The target is a GatB/YqeY domain-containing protein from Synergistales, possibly a single domain of it: MKDFEERIQQDLVDALKRGDDKAVNVLRMLKASVQNKKVEKGKDSCLGESDYVALLRQMIKQRREAAEQYEGVGAKDRAEAERLEIGILEKYLPEQLSEEEILRMAQETIEEIRAQSSSDIGKVMGKLMPKIRGKADGAAVRSVVEKLLKQN

The starting design is a 69-residue minibinder: MSKRRASEEIKEELIRALDVYYDAKDEYDEAVAEAHENGDPEIKERVSELQEKIQRAQKSIKKMMRNMR

The predicted pose of the binder on its target:
Amino acid sequence: MKDFEERIQQDLVDALKRGDDKAVNVLRMLKASVQNKKVEKGKDSCLGESDYVALLRQMIKQRREAAEQYEGVGAKDRAEAERLEIGILEKYLPEQLSEEEILRMAQETIEEIRAQSSSDIGKVMGKLMPKIRGKADGAAVRSVVEKLLKQN
Amino acid sequence: MSKRRASEEIKEELIRALDVYYDAKDEYDEAVAEAHENGDPEIKERVSELQEKIQRAQKSIKKMMRNMR
């Protein structure tokens, strides 16, 4: 847990040295968000990996929404700036499952519970999601499962 | 001034409002973090000012979006 904050601080120092203003700004915001989350959870609370993942995903979501708003009004340069910040934040997420790994795990789960059709998607997702929580986007996983169940 | 020119001026005003909104939200998060470490009344006043700034920008954006439709 302290390794996460130490990594952020080291990366901020490195970004300052190379004059990477976008990284500096995003990393300052990440530091502030970590501090605010600690207070929200309880002043002397330690944050776990699930807390950091949730925090990062929320920050990414906010920037995705900003990018969409800017794109909607024709401000493509600002939308791209937001997407660059998303890319920086994504480096701090734990390694995400590849599409191939998601596919393999979904197939294994379908076979394990003998799911046969789209009516079984809830059962498949219920068994699969605890195994992948934090390592893949739930909507992307559901799409993979839905596709596999339709391949009969 | 043509209608295309006036439309671009409205879009630029909306972009400016979005800039204010998102910048103020970032500044707010930093100010709140600083207020937790430092009980300085000036920092708490800044948190309040940023909160009002965010609300005003949000209102302005909503109004402009409504008028563009």
């Amino acid at each position: 847990m302290k390794d996460f904050e130490e990594r952020i601080q080291q990366d901020l120092v490195d970004a300052l040295k190379r004059g990477d203003d976008k990284a500096v700004n995003v990393l300052r915001m990440l530091k502030a968000s970590v501090q605010n989350k600690k207070v929200e959870k309880g002043k002397d609370s330690c944050l776990g990996e699930s807390d950091y993942v949730a925090l990062l995903r929320q920050m990414i979501k906010q920037r995705r929404e900003a990018a969409e708003q800017y794109e909607g009004v024709g401000a493509k340069d600002r939308a791209e700036a937001e997407r660059l910040e998303i890319g920086i934040l994504e480096k701090y997420l734990p390694e995400q499952l590849s599409e191939e790994e998601i596919l393999r795990m979904a197939q294994e789960t379908i076979e394990e519970i003998r799911a046969q059709s789209s009516s079984d998607i809830g059962k498949v997702m219920g068994k699969l999601m605890p195994k992948i929580r934090g390592k893949a986007d739930g909507a992307a996983v559901r799409s993979v499962v839905e596709k596999l169940l339709k391949q009969n | 001034m043509s209608k295309r020119r006036a439309s671009e001026e409205i879009k630029e005003e909306l972009i400016r409002a979005l800039d204010v909104y998102y910048d103020a939200k970032d500044e707010y998060d930093e100010a709140v973090a600083e207020a937790h470490e430092n009980g300085d009344p000036e920092i708490k006043e800044r948190v309040s000012e940023l909160q009002e700034k965010i609300q005003r920008a949000q209102k302005s954006i909503k109004k402009m979006m409504r008028n563009m439709r």

The site is almost entirely helical, and the binder's first helix lies along it. At one end, binder Leu14, Ile15, Leu18, Asp19 and Tyr22 meet the target's surface from Ala66 to Arg78. In the middle, binder Asp26 and Glu30 flank the target's Met29 and pair with its Arg63 and Arg28, respectively. At the far end, binder Asp29, Val32, Ala33 and His36 face the target's stretch from Ala32 to Val39.

Nothing here has been assayed: all structures and effects on binding are computed. Each step is compared with the baseline, the best design up to that point, and replacements are always in the binder.

## Step 1: Ala33→Asp

If Ala33→Asp were made, binding to the target would probably be severely compromised. The alanine rests against the target's Ala32 and Gln35 and shares a backbone hydrogen bond with its Asn36. With aspartate, no reliable complex emerges. A plausible reading is that this close approach leaves little room for a larger side chain, especially one whose charge needs water.

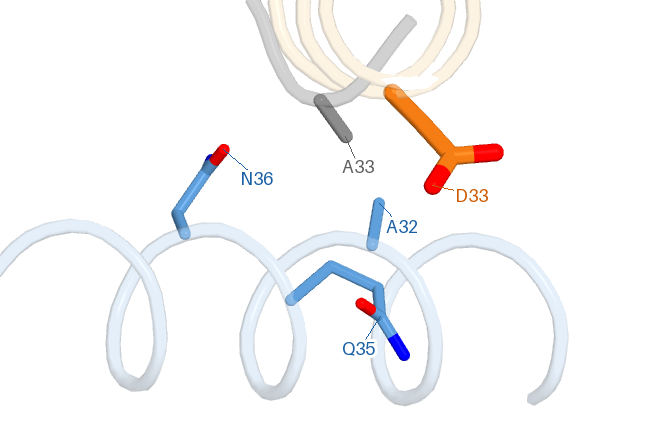
Ala33→Asp beside target Ala32, Gln35 and Asn36, with the old side chain gray, the new one orange and target residues blue. Each close-up shows one of several predicted models, with close polar atoms joined by dashes; only those that persist from model to model count as bonds in the text.

## Step 2: His36→Asn

For His36→Asn, the prediction is essentially no effect. Both side chains lie against the target's Val39, and the asparagine adds a hydrogen bond to the target's Asn36. Such a bond at the rim of an interface may only substitute for one to water. The baseline keeps histidine.

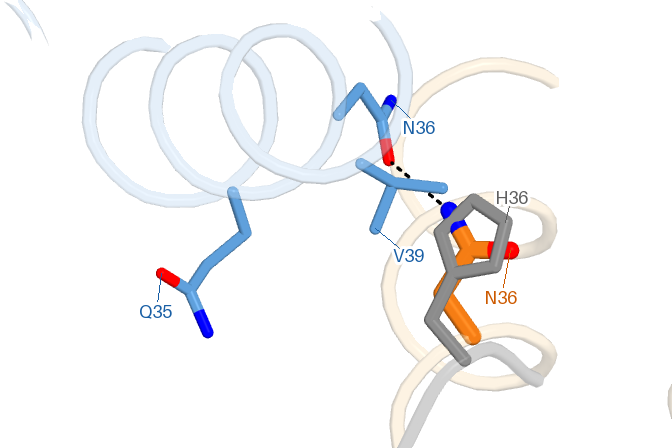
His36→Asn with target Gln35, Asn36 and Val39.

## Step 3: Leu18→His

Introduced into the binder, Leu18→His gives a predicted affinity that is badly compromised. The leucine nestles against the target's Gln69 and Tyr70, with a backbone hydrogen bond to the latter. The histidine variant cannot be placed with confidence, perhaps because a flat, polar ring is a poor stand-in for a branched hydrocarbon.

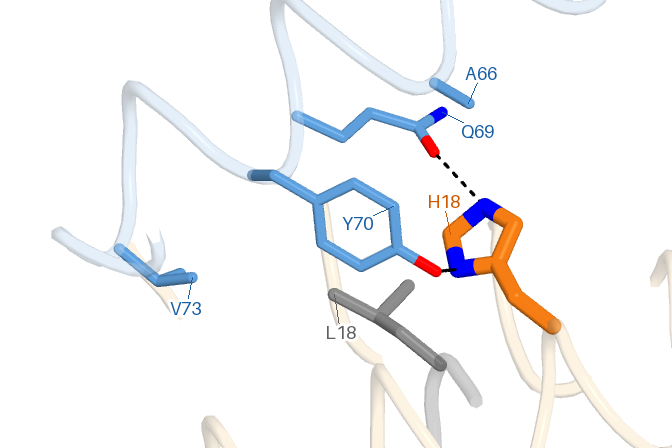
Leu18→His with target Ala66, Gln69, Tyr70 and Val73.

## Step 4: Asp19→Val

With Asp19→Val, binding would probably be much weaker. The aspartate hydrogen-bonds to the target's Tyr70 and forms a salt bridge with its Arg78. Valine still touches both residues but supplies neither interaction. Binder Ile15 also loses Arg78, and binder Leu18 its backbone bond with Tyr70, suggesting that the carboxylate organizes the contacts around it.

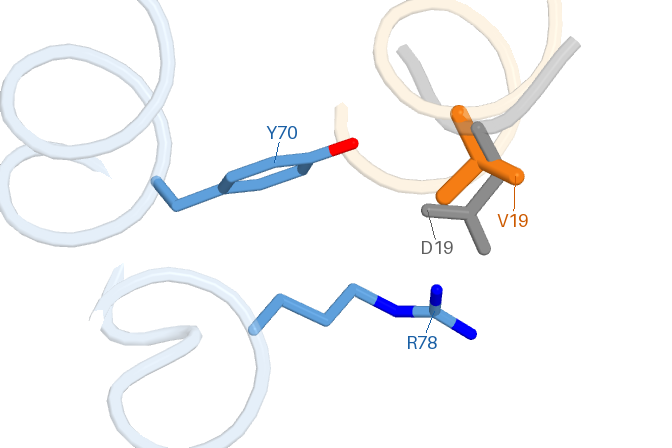
Asp19→Val with target Tyr70 and Arg78.

## Step 5: Glu37→Leu

Glu37→Leu has no appreciable effect on modelled binding. Glutamate and leucine alike only graze the target's Gln35, so the change from charged to nonpolar seems to have little to act on. The baseline keeps glutamate.

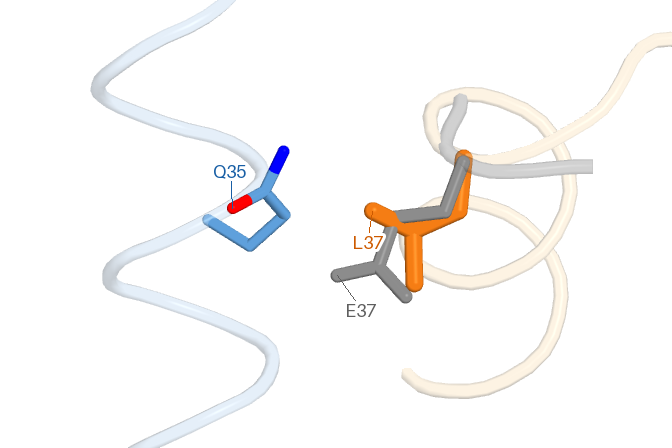
Glu37→Leu with target Gln35.

## Step 6: Leu18→Asn

Leu18→Asn gives a sharply reduced predicted affinity. Asparagine stays against the target's Tyr70 and hydrogen-bonds to its Gln69, but the binder shifts. Binder Lys11, Leu14 and Tyr22 find new contacts with target Ala75, Gln69 and Glu82, respectively. Meanwhile binder Ile15 leaves target Val73 and Ala75, and binder Asp19 loses its backbone bond with Tyr70. The new contacts apparently cannot repay the loss of the original nonpolar fit.

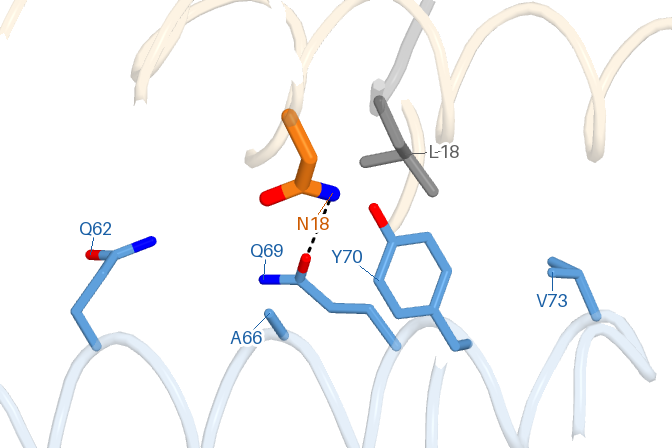
Leu18→Asn with target Gln62, Ala66, Gln69, Tyr70 and Val73.

## Step 7: Leu18→Phe

If Leu18→Phe were made, binding would probably suffer severely. Phenylalanine preserves the hydrophobic character, yet no convincing arrangement of the complex is found. The space beside the target's Gln69 and Tyr70 appears to select for shape too, and a rigid ring may be too bulky.

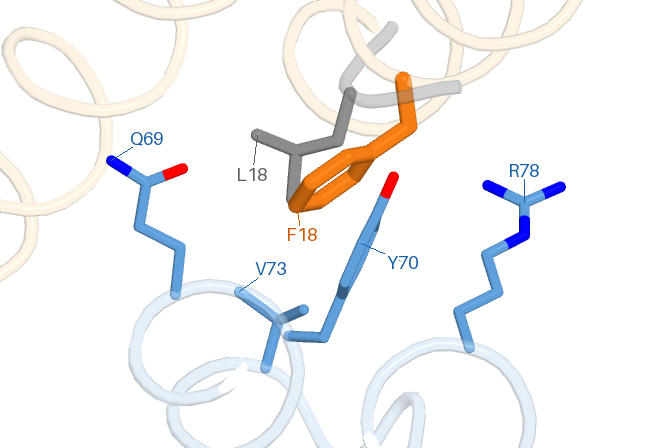
Leu18→Phe with target Gln69, Tyr70, Val73 and Arg78.

## Step 8: Asp19→Leu

Asp19→Leu is predicted to be strongly unfavorable, and leaves the binder without a dependable placement. Leucine resembles aspartate in outline but, like valine, can neither accept a hydrogen bond from the target's Tyr70 nor balance the charge of its Arg78. Together the variants suggest that polar chemistry is what this position contributes.

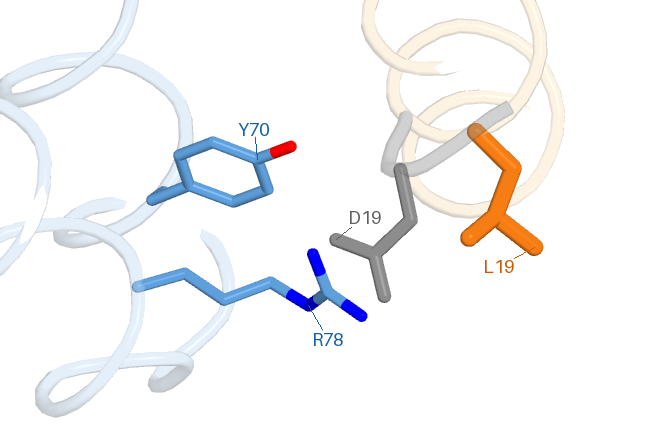
Asp19→Leu with target Tyr70 and Arg78.

## Step 9: Glu30→Asp

With Glu30→Asp, the computed affinity is compromised. Glutamate forms a salt bridge with the target's Arg28 and leans on its Met29. Aspartate, one methylene shorter, loses the bridge and merely brushes target Met29 and Ala32. Keeping the charge seems of little use when the side chain no longer engages either original partner well.

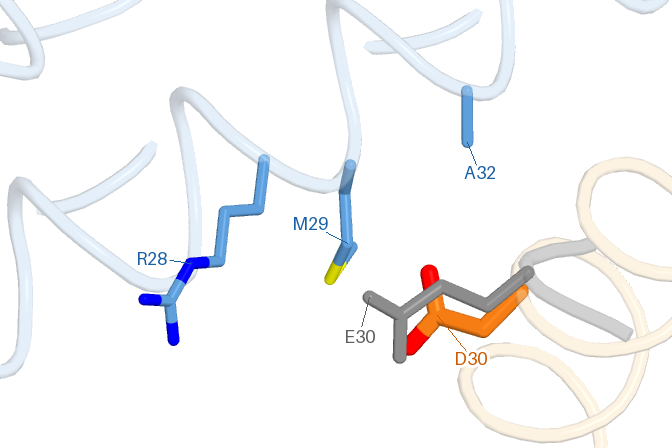
Glu30→Asp with target Arg28, Met29 and Ala32.

## Step 10: Asp26→Lys

If Asp26→Lys were made, binding would probably be improved. The aspartate touches the target's Met29 and pairs with its Arg63. Lysine keeps the Met29 contact and forms salt bridges with the target's Glu82 and Glu85, which presumably outweigh its nearness to the like charge of Arg63. An existing ion pair, then, need not be the best one available.

This design becomes the baseline. In it, binder Glu30 lies against target Arg28, Met29 and now Ala32, without the earlier salt bridge.

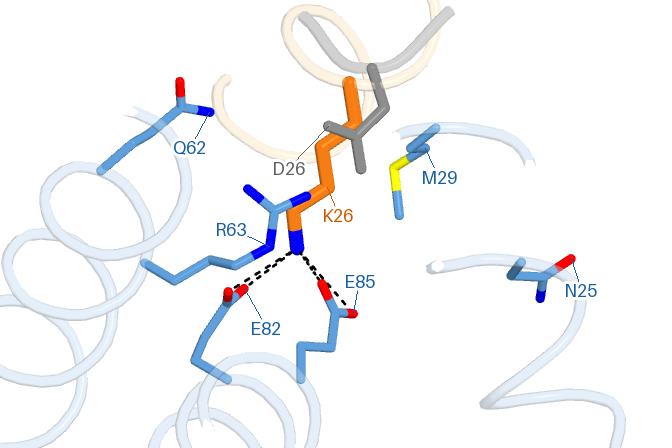
Asp26→Lys with target Asn25, Met29, Gln62, Arg63, Glu82 and Glu85.

## Step 11: Leu18→Gln

The prediction for Leu18→Gln is strongly unfavorable. Leucine's fit against the target's Gln69 and Tyr70 gives way to a complex too uncertain to describe. Glutamine is longer and more flexible than asparagine, but its amide seems no better suited to this spot.

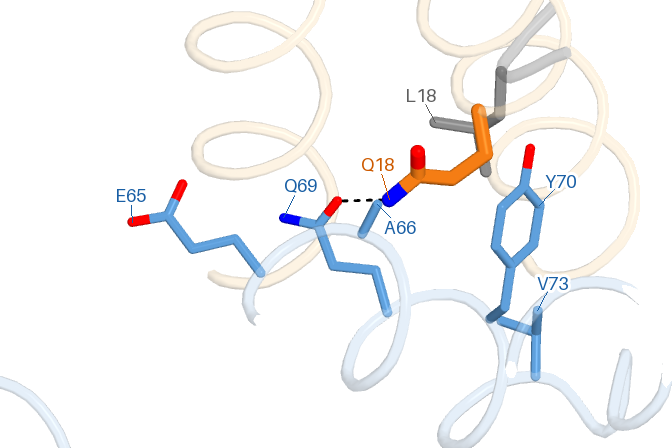
Leu18→Gln with target Glu65, Ala66, Gln69, Tyr70 and Val73.

## Step 12: Glu30→Gln + Ala33→Ile

Introduced together, Glu30→Gln + Ala33→Ile give a predicted affinity far below the baseline's. Glutamine loses the target's Arg28 and only skims its Met29 and Ala32. Isoleucine touches the target's Asn36 but gives up alanine's contacts with target Ala32 and Gln35. The backbone bonds from binder positions 29 and 33 to that asparagine both disappear. Crowding at position 33 would agree with step 1, although the blame cannot be assigned to either replacement.

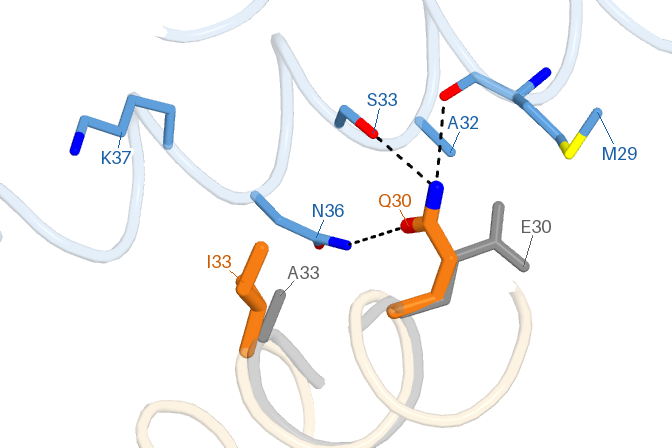
Glu30→Gln + Ala33→Ile, with the old binder laid onto the new pose, beside target Met29, Ala32, Ser33, Asn36 and Lys37.

## Step 13: Leu14→Thr

With Leu14→Thr, binding would probably be about the same. Threonine maintains the contact with the target's Val73, which binder Met68 now reaches as well. This edge of the nonpolar patch appears to tolerate a smaller, partly polar residue. The baseline keeps leucine.

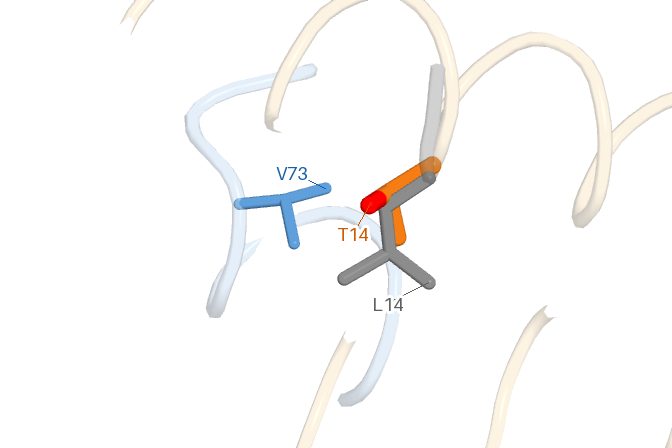
Leu14→Thr with target Val73.

## Step 14: Asp29→Thr

Asp29→Thr is computed to have little or no effect. Threonine retains the backbone bond with the target's Asn36 and adds packing against its Met29, Ala32 and Ser33. Elsewhere, binder Glu37 gains a hydrogen bond to target Gln35, while binder Glu30 loses target Ala32. The contacts do not explain why the fuller packing brings no gain, and the baseline keeps aspartate.

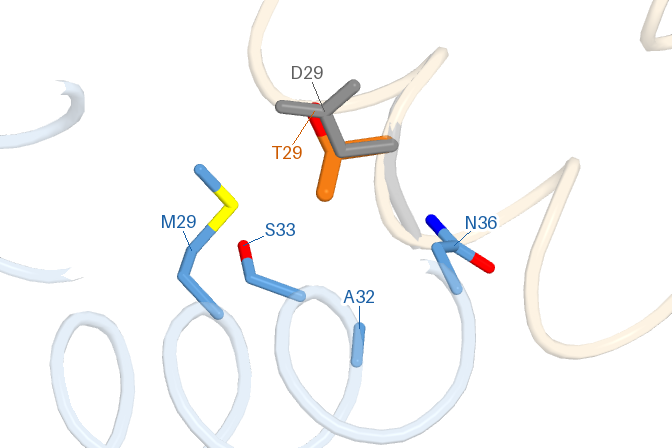
Asp29→Thr with target Met29, Ala32, Ser33 and Asn36.

## Step 15: Leu18→Asn + Met65→Tyr

Leu18→Asn + Met65→Tyr gives an expected affinity that is severely compromised. Met65, on the binder's second helix, is at the fringe of the target's Gln69, and the double variant finds no credible binding mode. Asparagine at position 18 was already damaging alone. The tyrosine offers no rescue, and its own effect remains unknown.

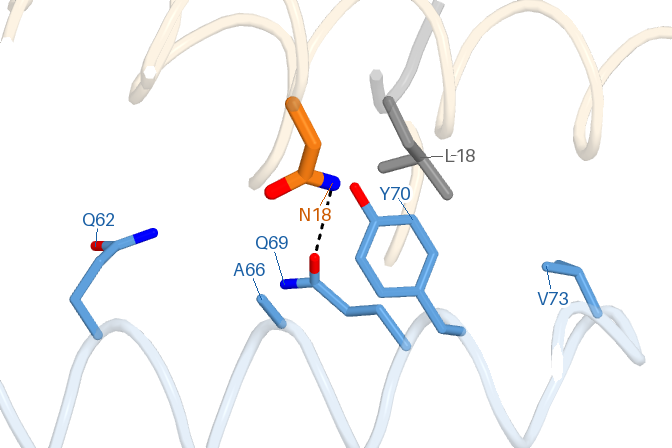
Leu18→Asn with target Gln62, Ala66, Gln69, Tyr70 and Val73.

## Step 16: Leu18→Ala

If Leu18→Ala were made, binding would probably be greatly weakened. The binder adopts a different pose, in which the alanine touches the target's Leu16 instead of its Gln69 and Tyr70. A methyl group is likely too small to hold the original position. With smaller, larger and polar residues all faring poorly, leucine appears to supply both the volume and the chemistry this surface needs.

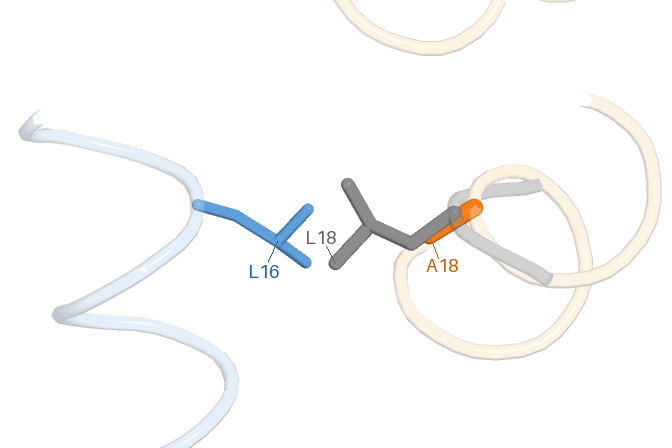
Leu18→Ala, with the old binder laid onto the new pose, beside target Leu16.

## Step 17: Tyr22→Lys + Asp29→Ala

In prediction, Tyr22→Lys + Asp29→Ala is strongly unfavorable. The tyrosine covers the target's Ala66, Gln69 and Tyr70 and hydrogen-bonds to Gln69. Lysine abandons these for salt bridges with target Glu82 and Glu85, close to Arg63, and binder Lys26 loses those same partners. Alanine touches the target's Met29 but lacks the backbone bond with its Asn36. The lysines seem to compete for one acidic patch while the aromatic packing is forfeited, though neither replacement is tested alone.

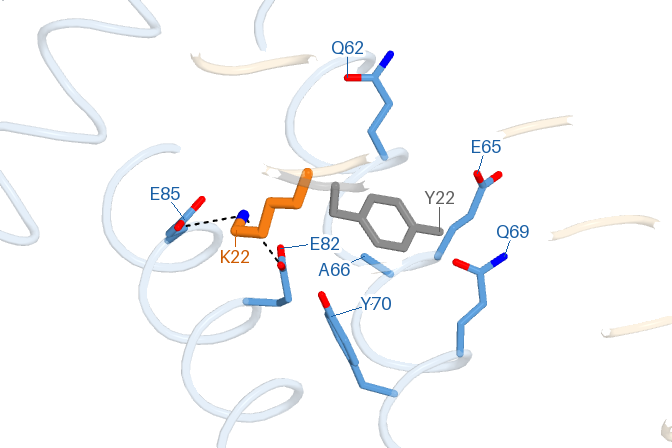
Tyr22→Lys with target Gln62, Glu65, Ala66, Gln69, Tyr70, Glu82 and Glu85.

## Step 18: Asp29→Val + Glu30→Leu

Introduced into the binder, Asp29→Val + Glu30→Leu gives a predicted affinity that is improved. Valine keeps the backbone bond with the target's Asn36 and settles against its Met29, Ala32 and Ser33. Leucine lies on target Arg28 and Met29, no longer touching Ala32. Nonpolar side chains may suit the surroundings of this methionine better than carboxylates, which are costly to strip of water. Threonine made similar contacts at position 29 without benefit, so those contacts alone do not account for the gain, and the credit belongs to the pair. Both replacements are kept.

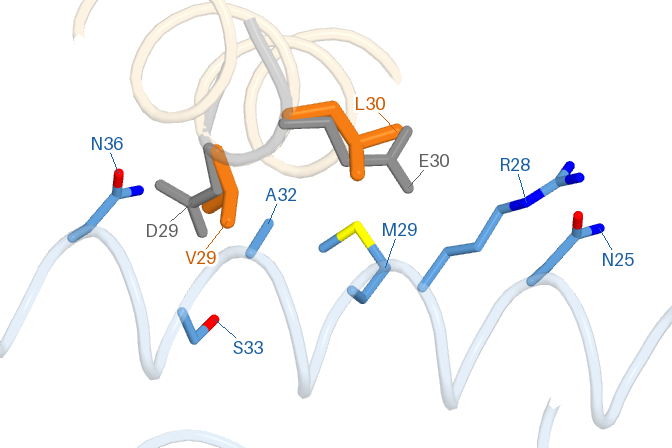
Asp29→Val + Glu30→Leu with target Asn25, Arg28, Met29, Ala32, Ser33 and Asn36.

## The resulting design

The best design carries Asp26→Lys + Asp29→Val + Glu30→Leu. It is predicted to bind better than the start, through a confidently modelled interface.

Its sequence is: MSKRRASEEIKEELIRALDVYYDAKKEYVLAVAEAHENGDPEIKERVSELQEKIQRAQKSIKKMMRNMR

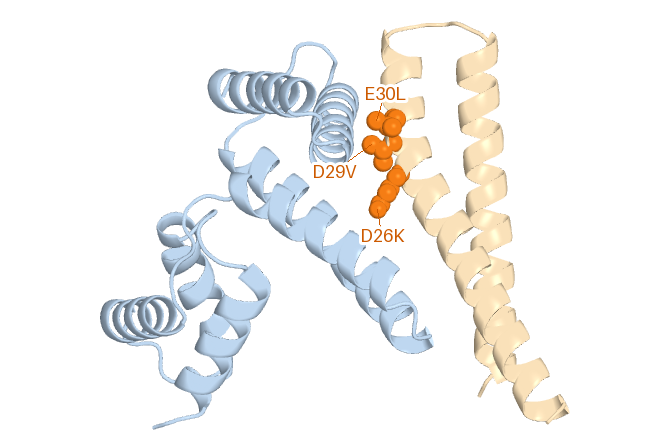
The final complex, with the target pale blue, the binder pale orange and the side chains that differ from the start as orange spheres.

## What the target asks of a binder

Around the target's Tyr70, the predictions favor leucine at binder position 18 and, at 19, an aspartate that engages both Tyr70 and Arg78. Binder Ile15 and Tyr22 complete this patch, though the first was never varied and the second only in combination.

In the middle of the site, they favor lysine at binder position 26, reaching the target's Glu82 and Glu85, and the nonpolar pair Val29 and Leu30 around the target's Met29. A small residue appears best at binder position 33. Binder positions 14, 36 and 37 each accept the one alternative tried, with little change in predicted binding.

The predictions weigh against altering the size or polarity of binder Leu18, making position 19 hydrophobic, and placing aspartate at 30 or 33. On less direct evidence, they also discourage bulk at 33 and a lysine at 22 that competes for the partners of Lys26.